Mutational analysis of a nanobody modelled against a RelE/StbE family toxin

The target was a bacterial mRNA interferase toxin of the RelE/StbE family, part of a type II toxin-antitoxin system. The binding site comprised a helical face together with an adjoining strand and the N-terminus. The binder was a nanobody (VHH) of 113 residues.

Target sequence: MFQIRFLEKANHQLKKLEKNKTYKIQFKAVVKALAYLEQNPKHPSLKTHRYSGFSFVKKQVFEAYAQNHTSGAYRIFWYYGENNTIVIISITAHP

Starting nanobody sequence: QVQLQESGGGLVQPGGSLRLSCAASGTIISETLMGWYRQAPGKERELVASISSRAILLYAESVEGRFTISRDNVKNTLYLQMNSLKPEDTAMYYCRDFLTSSWGQGTQVTVSS

Predicted starting complex, target first:
Amino acid sequence: MFQIRFLEKANHQLKKLEKNKTYKIQFKAVVKALAYLEQNPKHPSLKTHRYSGFSFVKKQVFEAYAQNHTSGAYRIFWYYGENNTIVIISITAHP
Amino acid sequence: QVQLQESGGGLVQPGGSLRLSCAASGTIISETLMGWYRQAPGKERELVASISSRAILLYAESVEGRFTISRDNVKNTLYLQMNSLKPEDTAMYYCRDFLTSSWGQGTQVTVSS
């Protein structure tokens, strides 16, 4: 099981998403996706794949989906850190 | 340093109830994302319920309608009320602070006739 660490931007985005009552379903989907990420980043519902953005990150970045059974899924951008860690870069509807 | 201490586990008959507690220090549970996980023998640890700082609740489908997550912000304590317990609820239950990735040591719940 991985440890999860949030970069400052991702932490703010998660808290901002939480505060918006209109996006309650999306927030719950993100929490569920984070739980899948820490257990198994290859969980089928995450649709994990390589992502070429975030050039300041010197490791391979991955994109995972927070599936909510609607047309607009939030995305979780992350990379493998040290000591069995997943580092969350960004949590957003649009990259 | 974050410390989480679970209690309230035990042996209970099917249909029974238990209330788990998680006393927290080194973190303010009303300002973070808190959750309960469980791990049955031979299975992966799974999220059971979570409560956000703004009290947005999430439940696993298998426990929806039977389990209730809550907190006491004065005591800095997280709770899980478990009703209508089933043998498949038998597991070690863990308290979690998501934002610090901190775990408690767990409390055993055993549901058997």
């Amino acid at each position: 099981m991985f440890q999860i660490r949030f970069l400052e931007k991702a932490n703010h985005q998660l808290k901002k998403l939480e505060k918006n009552k209109t996006y309650k379903i999306q927030f719950k989907a993100v929490v569920k996706a984070l739980a899948y990420l820490e257990q198994n980043p290859k969980h089928p519902s995450l649709k994990t794949h390589r992502y070429s953005g975030f050039s300041f990150v010197k490791k391979q970045v991955f994109e995972a989906y927070a599936q909510n059974h609607t047309s607009g899924a939030y995305r979780i951008f992350w990379y493998y850190g040290e000591n069995n860690t997943i580092v969350i870069i960004s949590i957003t509807a649009h990259p | 340093q974050v410390q989480l201490q679970e209690s309230g586990g035990g042996l209970v008959q099917p249909g029974g109830s238990l209330r788990l507690s998680c006393a927290a220090s080194g973190t303010i549970i009303s300002e973070t994302l808190m959750g309960w996980y469980r791990q049955a023998p031979g299975k992966e640890r799974e999220l059971v319920a979570s409560i956000s700082s703004r009290a947005i609740l999430l439940y696993a489908e298998s426990v929806e309608g039977r389990f209730t997550i809550s907190r006491d912000n004065v005591k800095n304590t997280l709770y899980l009320q478990m009703n209508s317990l089933k043998p498949e609820d038998t597991a070690m239950y863990y308290c979690r602070d998501f934002l610090t990735s901190s775990w408690g040591q767990g409390t055993q719940v055993t549901v058997s006739s």

Residues were numbered sequentially along each chain, not by an antibody scheme. All structures and effects came from comparing computational models, and none was measured. Each mutant was built on, and compared with, the best nanobody so far, termed the template.

The CDR3 mutant Phe98Met was predicted to bind more tightly than the starting design. Phe98 had packed against target Val31, whereas methionine only grazed Val31 and Phe6 of the target. These lighter contacts did not explain the gain, although a flexible chain may have fitted the space more easily than a rigid ring. The mutant became the template.

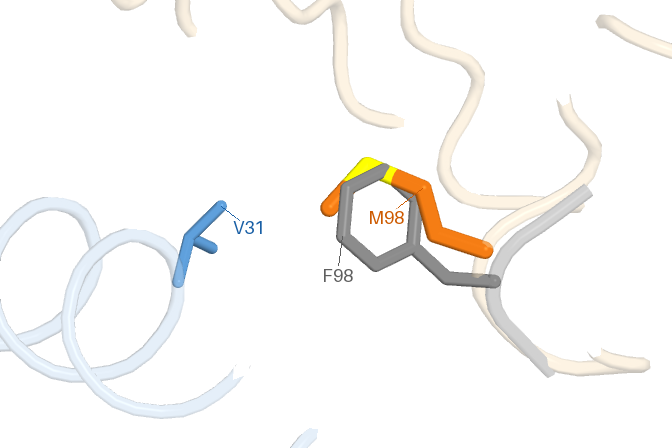
Phe98Met near target Val31, with the old side chain in gray, the new one in orange and the target in blue. Throughout, dashed lines are the polar contacts of just the one model drawn; the text goes by what most predictions agree on, which may be fewer bonds.

Ser101His, also in CDR3, was predicted to bind much more weakly. Serine had rested against target Gln3 and hydrogen-bonded to the backbone of target Ile4. Histidine kept that bond but packed on Ile4 instead of Gln3, suggesting that its ring was awkward to accommodate so near the strand. Serine was retained.

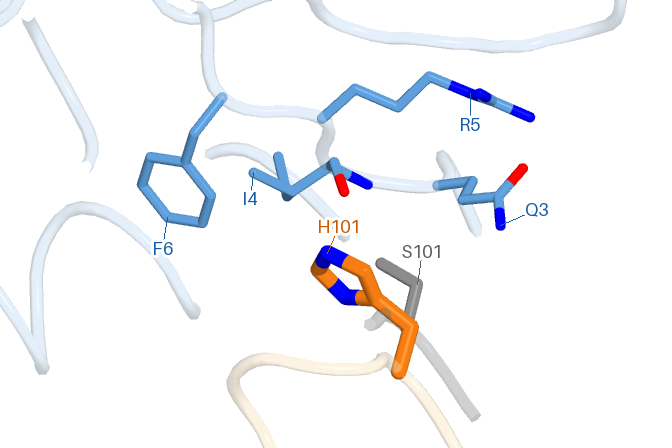
Ser101His beside target Gln3, Ile4, Arg5 and Phe6.

Much weaker binding was also predicted for the CDR2 mutant Ser52Asp, which was discarded. Ser52 had hydrogen-bonded to target Glu18 and packed against both Glu18 and Phe27. The mutant could not be placed reliably on the target, so its contacts were unknown. Replacing a hydrogen-bond donor with a carboxylate would, however, be expected to repel Glu18.

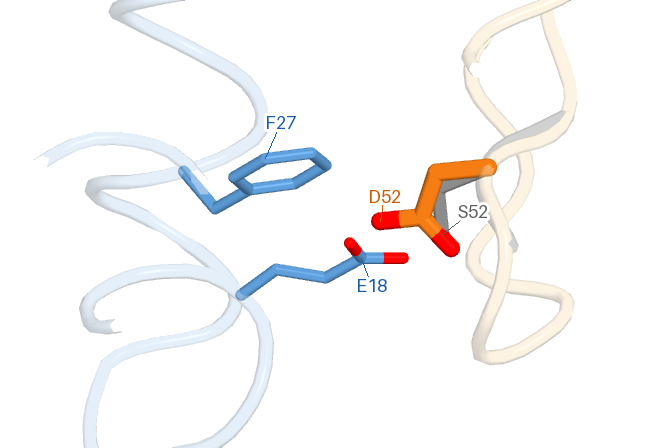
Ser52Asp laid onto the template's pose, with target Glu18 and Phe27.

In CDR1, Leu33Val weakened predicted binding. Leucine had packed on target Val31, but the shorter valine made only glancing contact with Val31 and Phe27, probably leaving this hydrophobic patch underfilled. Binder Arg54 also came close to the like charge of target Lys19. The template was unchanged.

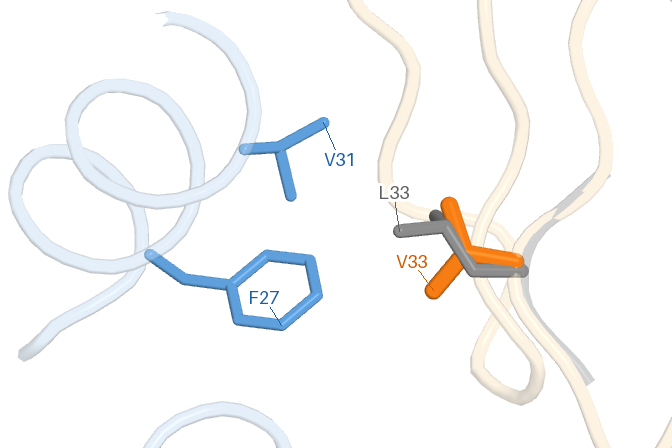
Leu33Val facing target Phe27 and Val31.

The CDR3 mutant Arg96Trp was predicted to bind more weakly and was set aside. Arginine had formed a salt bridge with target Glu38. Tryptophan hydrogen-bonded to Glu38 and packed on it and target Ala35, but offered no complementary charge. Nearby, binder Tyr37 gave up its hydrogen bond and packing with Glu38 for contact with Ala35, and binder Glu44 lost a hydrogen bond to target Gln39. The added packing apparently did not repay these polar losses.

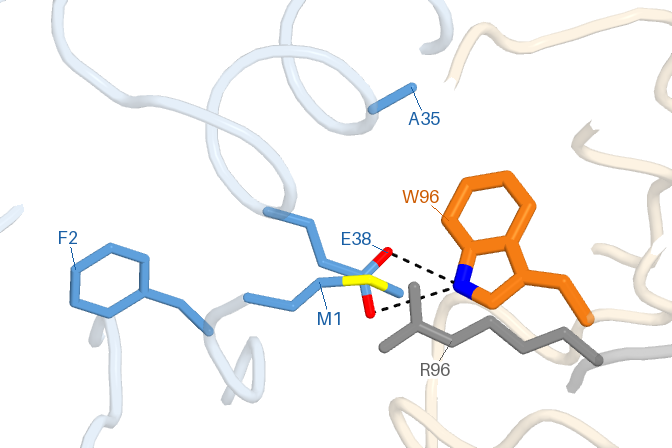
Arg96Trp with target Met1, Phe2, Ala35 and Glu38.

With Ser101Lys, predicted binding was far weaker. The model gave no dependable pose to compare with serine's contacts at target Gln3 and Ile4. As with histidine, a larger side chain may have fitted poorly against the strand, and serine stayed.

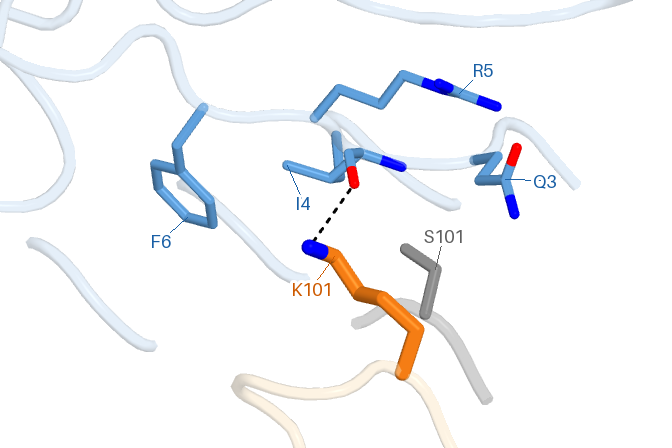
Ser101Lys near target Gln3, Ile4, Arg5 and Phe6.

The double CDR3 mutant Leu99Pro/Ser101Pro was predicted to bind much more weakly and was not kept. In the template, Leu99 packed on target Phe6 while Ser101 bonded to the Ile4 backbone; the mutant's placement was too uncertain to assign contacts. Proline restricts the backbone and has no hydrogen-bond donor, so the loop may have been distorted, but the effects of the two mutations could not be separated.

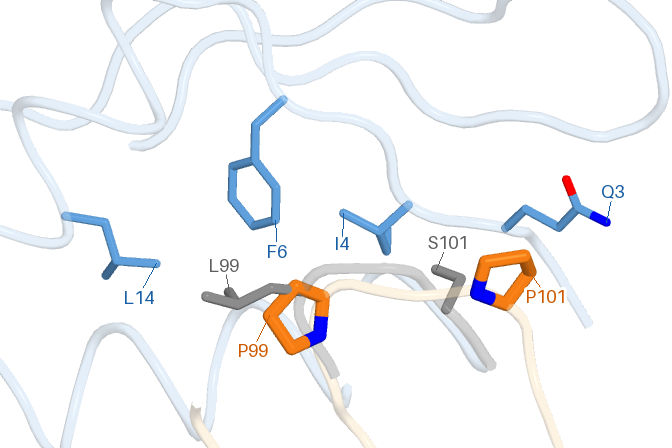
Leu99Pro/Ser101Pro with target Gln3, Ile4, Phe6 and Leu14.

Arg54Gly/Ser101Leu, spanning CDR2 and CDR3, caused a large drop in predicted affinity. Gly54 preserved the backbone hydrogen bond to target Glu18 but lost arginine's packing on Glu18 and Lys19. Leu101 lay against target Ile4 and Arg5, without serine's hydrogen bond. Binder Tyr37 also stopped packing on target Glu38, and binder Glu44 lost its bond to target Gln39. Either mutation could have been responsible, and neither was carried forward.

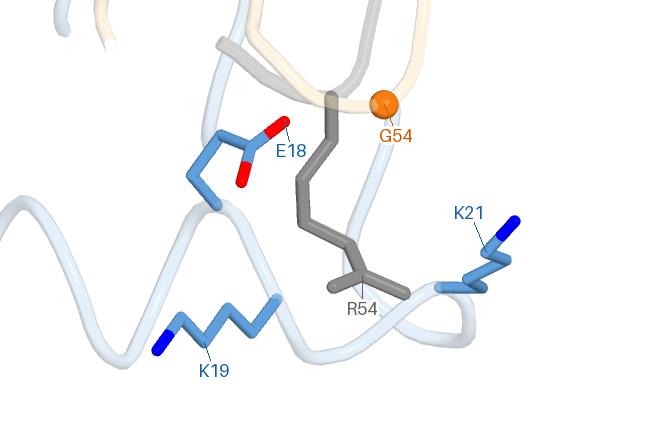
The Arg54Gly mutation of the double mutant, with target Glu18, Lys19 and Lys21.

The CDR2 mutant Arg54Tyr/Leu57Tyr was predicted to bind more weakly than the template. Tyr54 reproduced arginine's backbone hydrogen bond to target Glu18 and its packing on Glu18 and Lys19. Tyr57 scarcely reached target Lys28, to which the Leu57 backbone had been hydrogen-bonded. That lost bond may have contributed, although neither mutation was tested alone. The pair was dropped.

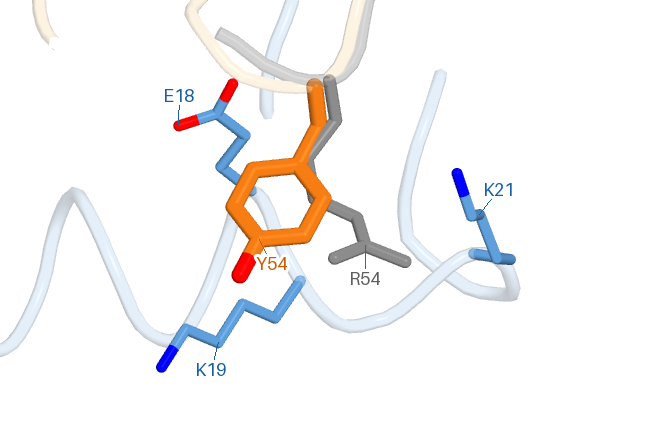
The Arg54Tyr mutation of the double mutant, with target Glu18, Lys19 and Lys21.

Ile56Trp, in CDR2, left predicted binding about the same. Isoleucine had packed on target Lys24, Phe27 and Lys28. Tryptophan gave up Lys28, kept the others and spread onto target Glu18, Lys21 and Tyr23. Meanwhile, packing was lost between binder Ser52 and Glu18 and between binder Arg54 and target Lys19, as was the bond from binder Glu44 to target Gln39. Gains and losses seemingly cancelled, and isoleucine remained.

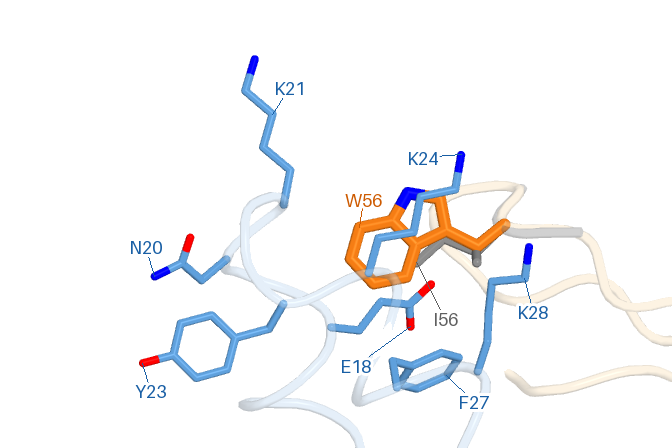
Ile56Trp among target Glu18, Lys21, Tyr23, Lys24, Phe27 and Lys28.

The CDR2 mutant Ser53Ala/Arg54Glu was predicted to bind much more tightly. Ala53 lost serine's side-chain hydrogen bond to target Glu18, but both positions kept their backbone bonds to that residue. Glu54 packed on Glu18 and Lys19 as arginine had, and added a salt bridge with target Lys19. Turning a like charge into an opposite one was a plausible source of the gain, though the contribution of Ser53Ala was not isolated. Both mutations entered the template, joining Phe98Met.

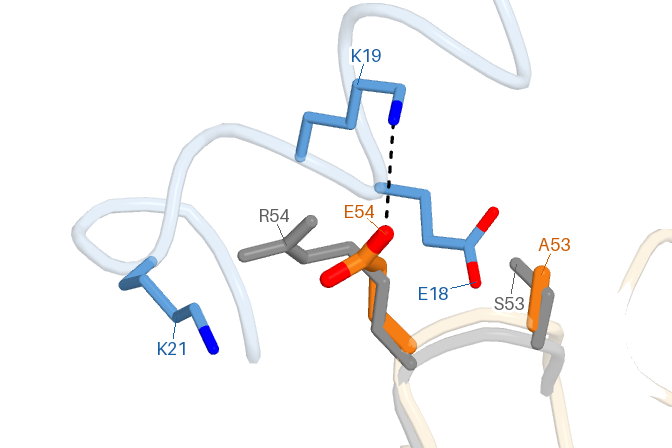
Ser53Ala/Arg54Glu beside target Glu18, Lys19 and Lys21.

No appreciable change in binding was predicted for Leu57Val. In this template, Leu57 made only marginal contact with target Lys28, and valine did the same. The side chain probably contributed little either way, and leucine was kept.

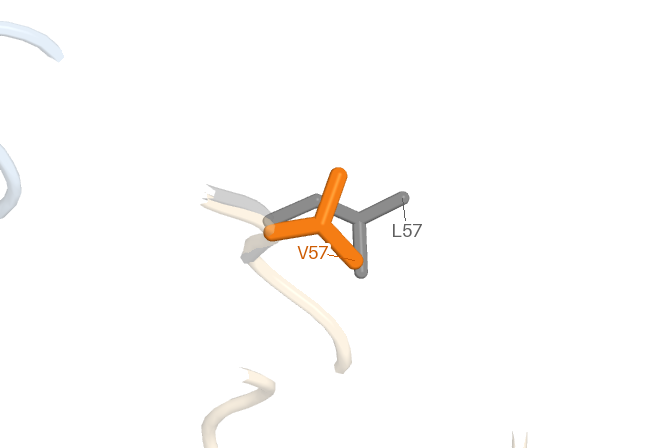
Leu57Val, with no target residue close enough to be drawn.

Arg96Lys was predicted to tighten binding. Both side chains formed a salt bridge with target Glu38, so the contacts alone did not account for the difference. The smaller charged group of lysine may have fitted better alongside binder Tyr37, which engaged the same glutamate. This mutant became the template.

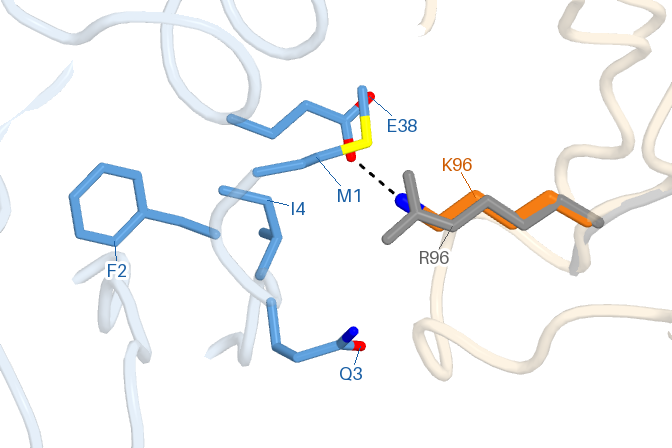
Arg96Lys with target Glu38 and the N-terminal Met1, Phe2, Gln3 and Ile4.

Ser101Lys, made on this updated template, was predicted to bind more weakly. Lysine still packed on target Gln3 but lacked serine's hydrogen bond to the Ile4 backbone, and the salt bridge between binder Glu54 and target Lys19 was lost too. The penalty was milder than before but again suggested a poor fit for a long side chain, so serine was retained.

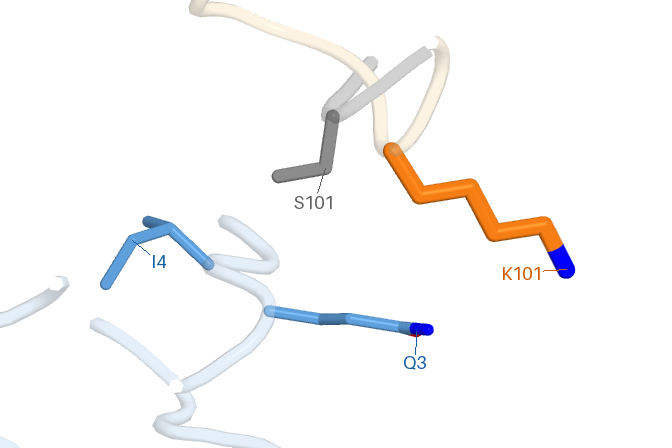
Ser101Lys against target Gln3 and Ile4.

For Leu33Phe, the model predicted much weaker binding. The ring packed on target Phe27 in place of leucine's partner, Val31. Binder Leu58 gained contact with target Lys28, but binder Arg45 lost its backbone hydrogen bond to target Gln39, and binder Glu54 its salt bridge with target Lys19. Losses at both ends of the site suggested that the bulkier residue had shifted the nanobody. Leucine stayed in place.

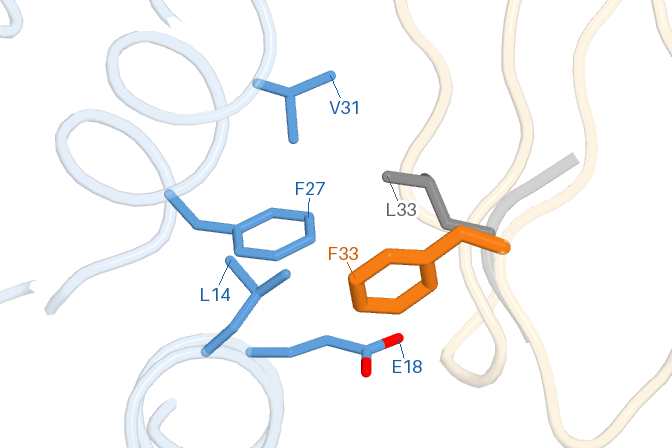
Leu33Phe with target Leu14, Glu18, Phe27 and Val31.

Predicted affinity fell with the CDR3 pair Lys96Asn/Leu99Phe, which was not adopted. The short, neutral Asn96 hardly reached target Glu38, and the salt bridge disappeared. Phe99 kept leucine's contact with target Phe6 and extended to Leu14 and Lys15, while binder Met98 gained packing on target Phe6 and Leu34. Binder Tyr37 packed on target Ala35 instead of Met1 and Glu38, and binder Glu44 no longer packed on target Gln39. The lost charge pair was a likely cause, but the effect of Leu99Phe alone remained unknown.

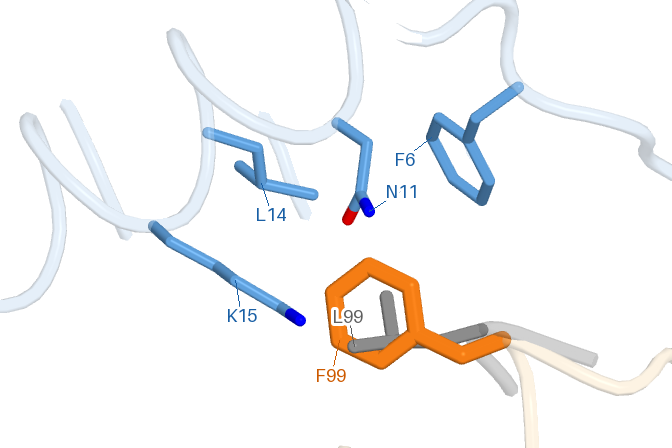
The Leu99Phe mutation of the double mutant, with target Phe6, Asn11, Leu14 and Lys15.

Ala55Gly/Lys96Arg was predicted to bind more weakly. Neither alanine nor glycine at CDR2 position 55 made lasting contact with the target, and Arg96 kept the salt bridge with target Glu38. The contacts thus offered no explanation, but the result agreed with the earlier preference for lysine; glycine may also have loosened the loop. The template stood.

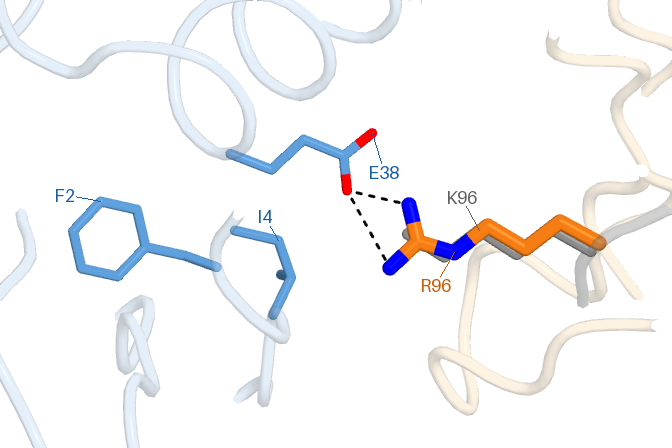
The Lys96Arg mutation of the double mutant, with target Phe2, Ile4 and Glu38.

Ser101Asp was predicted to bind about as tightly as the template. Aspartate preserved both the packing on target Gln3 and the hydrogen bond to the Ile4 backbone, although its charge lay near that of target Glu38. Its tolerance suggested that a compact polar side chain suited this position. With no gain, serine was kept.

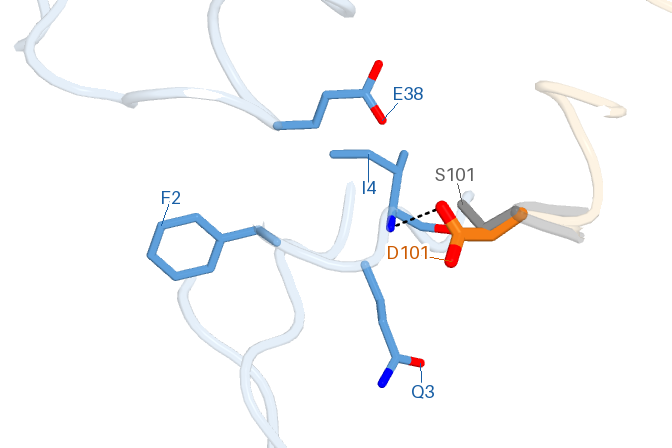
Ser101Asp with target Phe2, Gln3, Ile4 and Glu38.

Lys96Tyr led to far weaker predicted binding and was rejected. Tyrosine hydrogen-bonded to target Glu38 and packed against it in place of the salt bridge. Binder Tyr37 lost its own packing on Glu38, while binder Met98 gained contact with target Leu34. As with tryptophan, a neutral aromatic residue appeared to be a poor substitute for a positive charge.

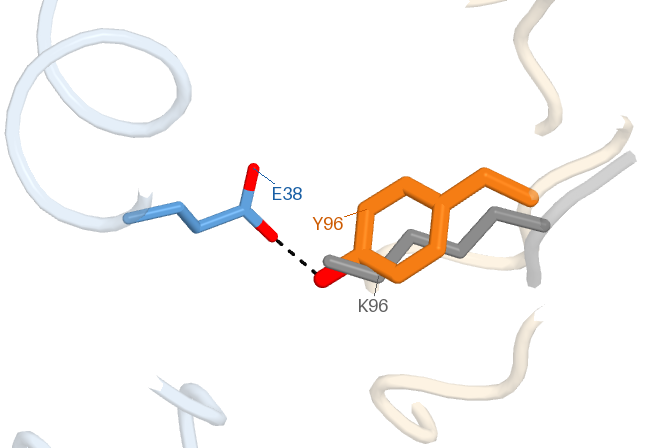
Lys96Tyr facing target Glu38.

The best design overall carried Ser53Ala/Arg54Glu/Arg96Lys/Phe98Met. It was predicted to bind much more tightly than the starting nanobody, and its interface was modelled with confidence.

Final nanobody sequence: QVQLQESGGGLVQPGGSLRLSCAASGTIISETLMGWYRQAPGKERELVASISAEAILLYAESVEGRFTISRDNVKNTLYLQMNSLKPEDTAMYYCKDMLTSSWGQGTQVTVSS

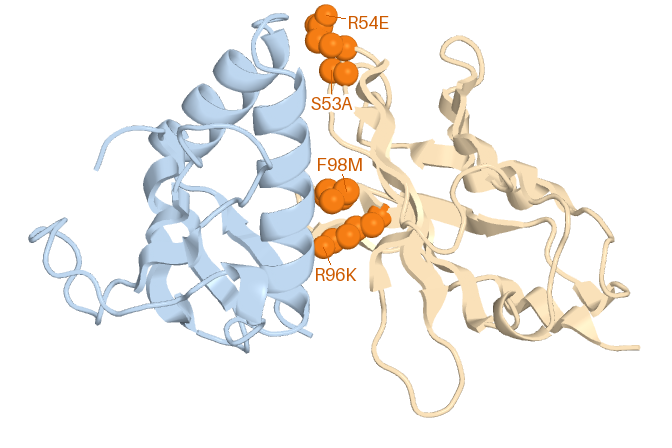
The final complex, with the target in pale blue, the nanobody in pale orange and the side chains that differ from the start as orange spheres.

Taken together, the predictions favored complementary charges on either side of a hydrophobic patch. Target Glu38 was best served by lysine at binder position 96, ahead of arginine, with a hydrogen bond from binder Tyr37. Target Lys19 paired with glutamate at position 54, introduced together with Ala53, while target Glu18 was held by Ser52 and the backbone of positions 53 and 54. Between them, target Val31 favored leucine at position 33, and methionine was preferred to phenylalanine at 98. Binder Ile56, Leu58 and Leu47 covered the rest of the helical face, and Leu99 packed on target Phe6. Along the strand, position 101 favored a small polar residue, serine or aspartate, bonding to the target Ile4 backbone. Framework residues Glu44, Arg45 and Trp103 completed the interface at target Gln39 and Met1 but were not varied.

The models disfavored aspartate at binder position 52, valine or phenylalanine at 33, aromatic residues at 96, histidine or lysine at 101, and paired prolines in CDR3. Extra bulk at 56 and a shorter side chain at 57 brought no predicted benefit.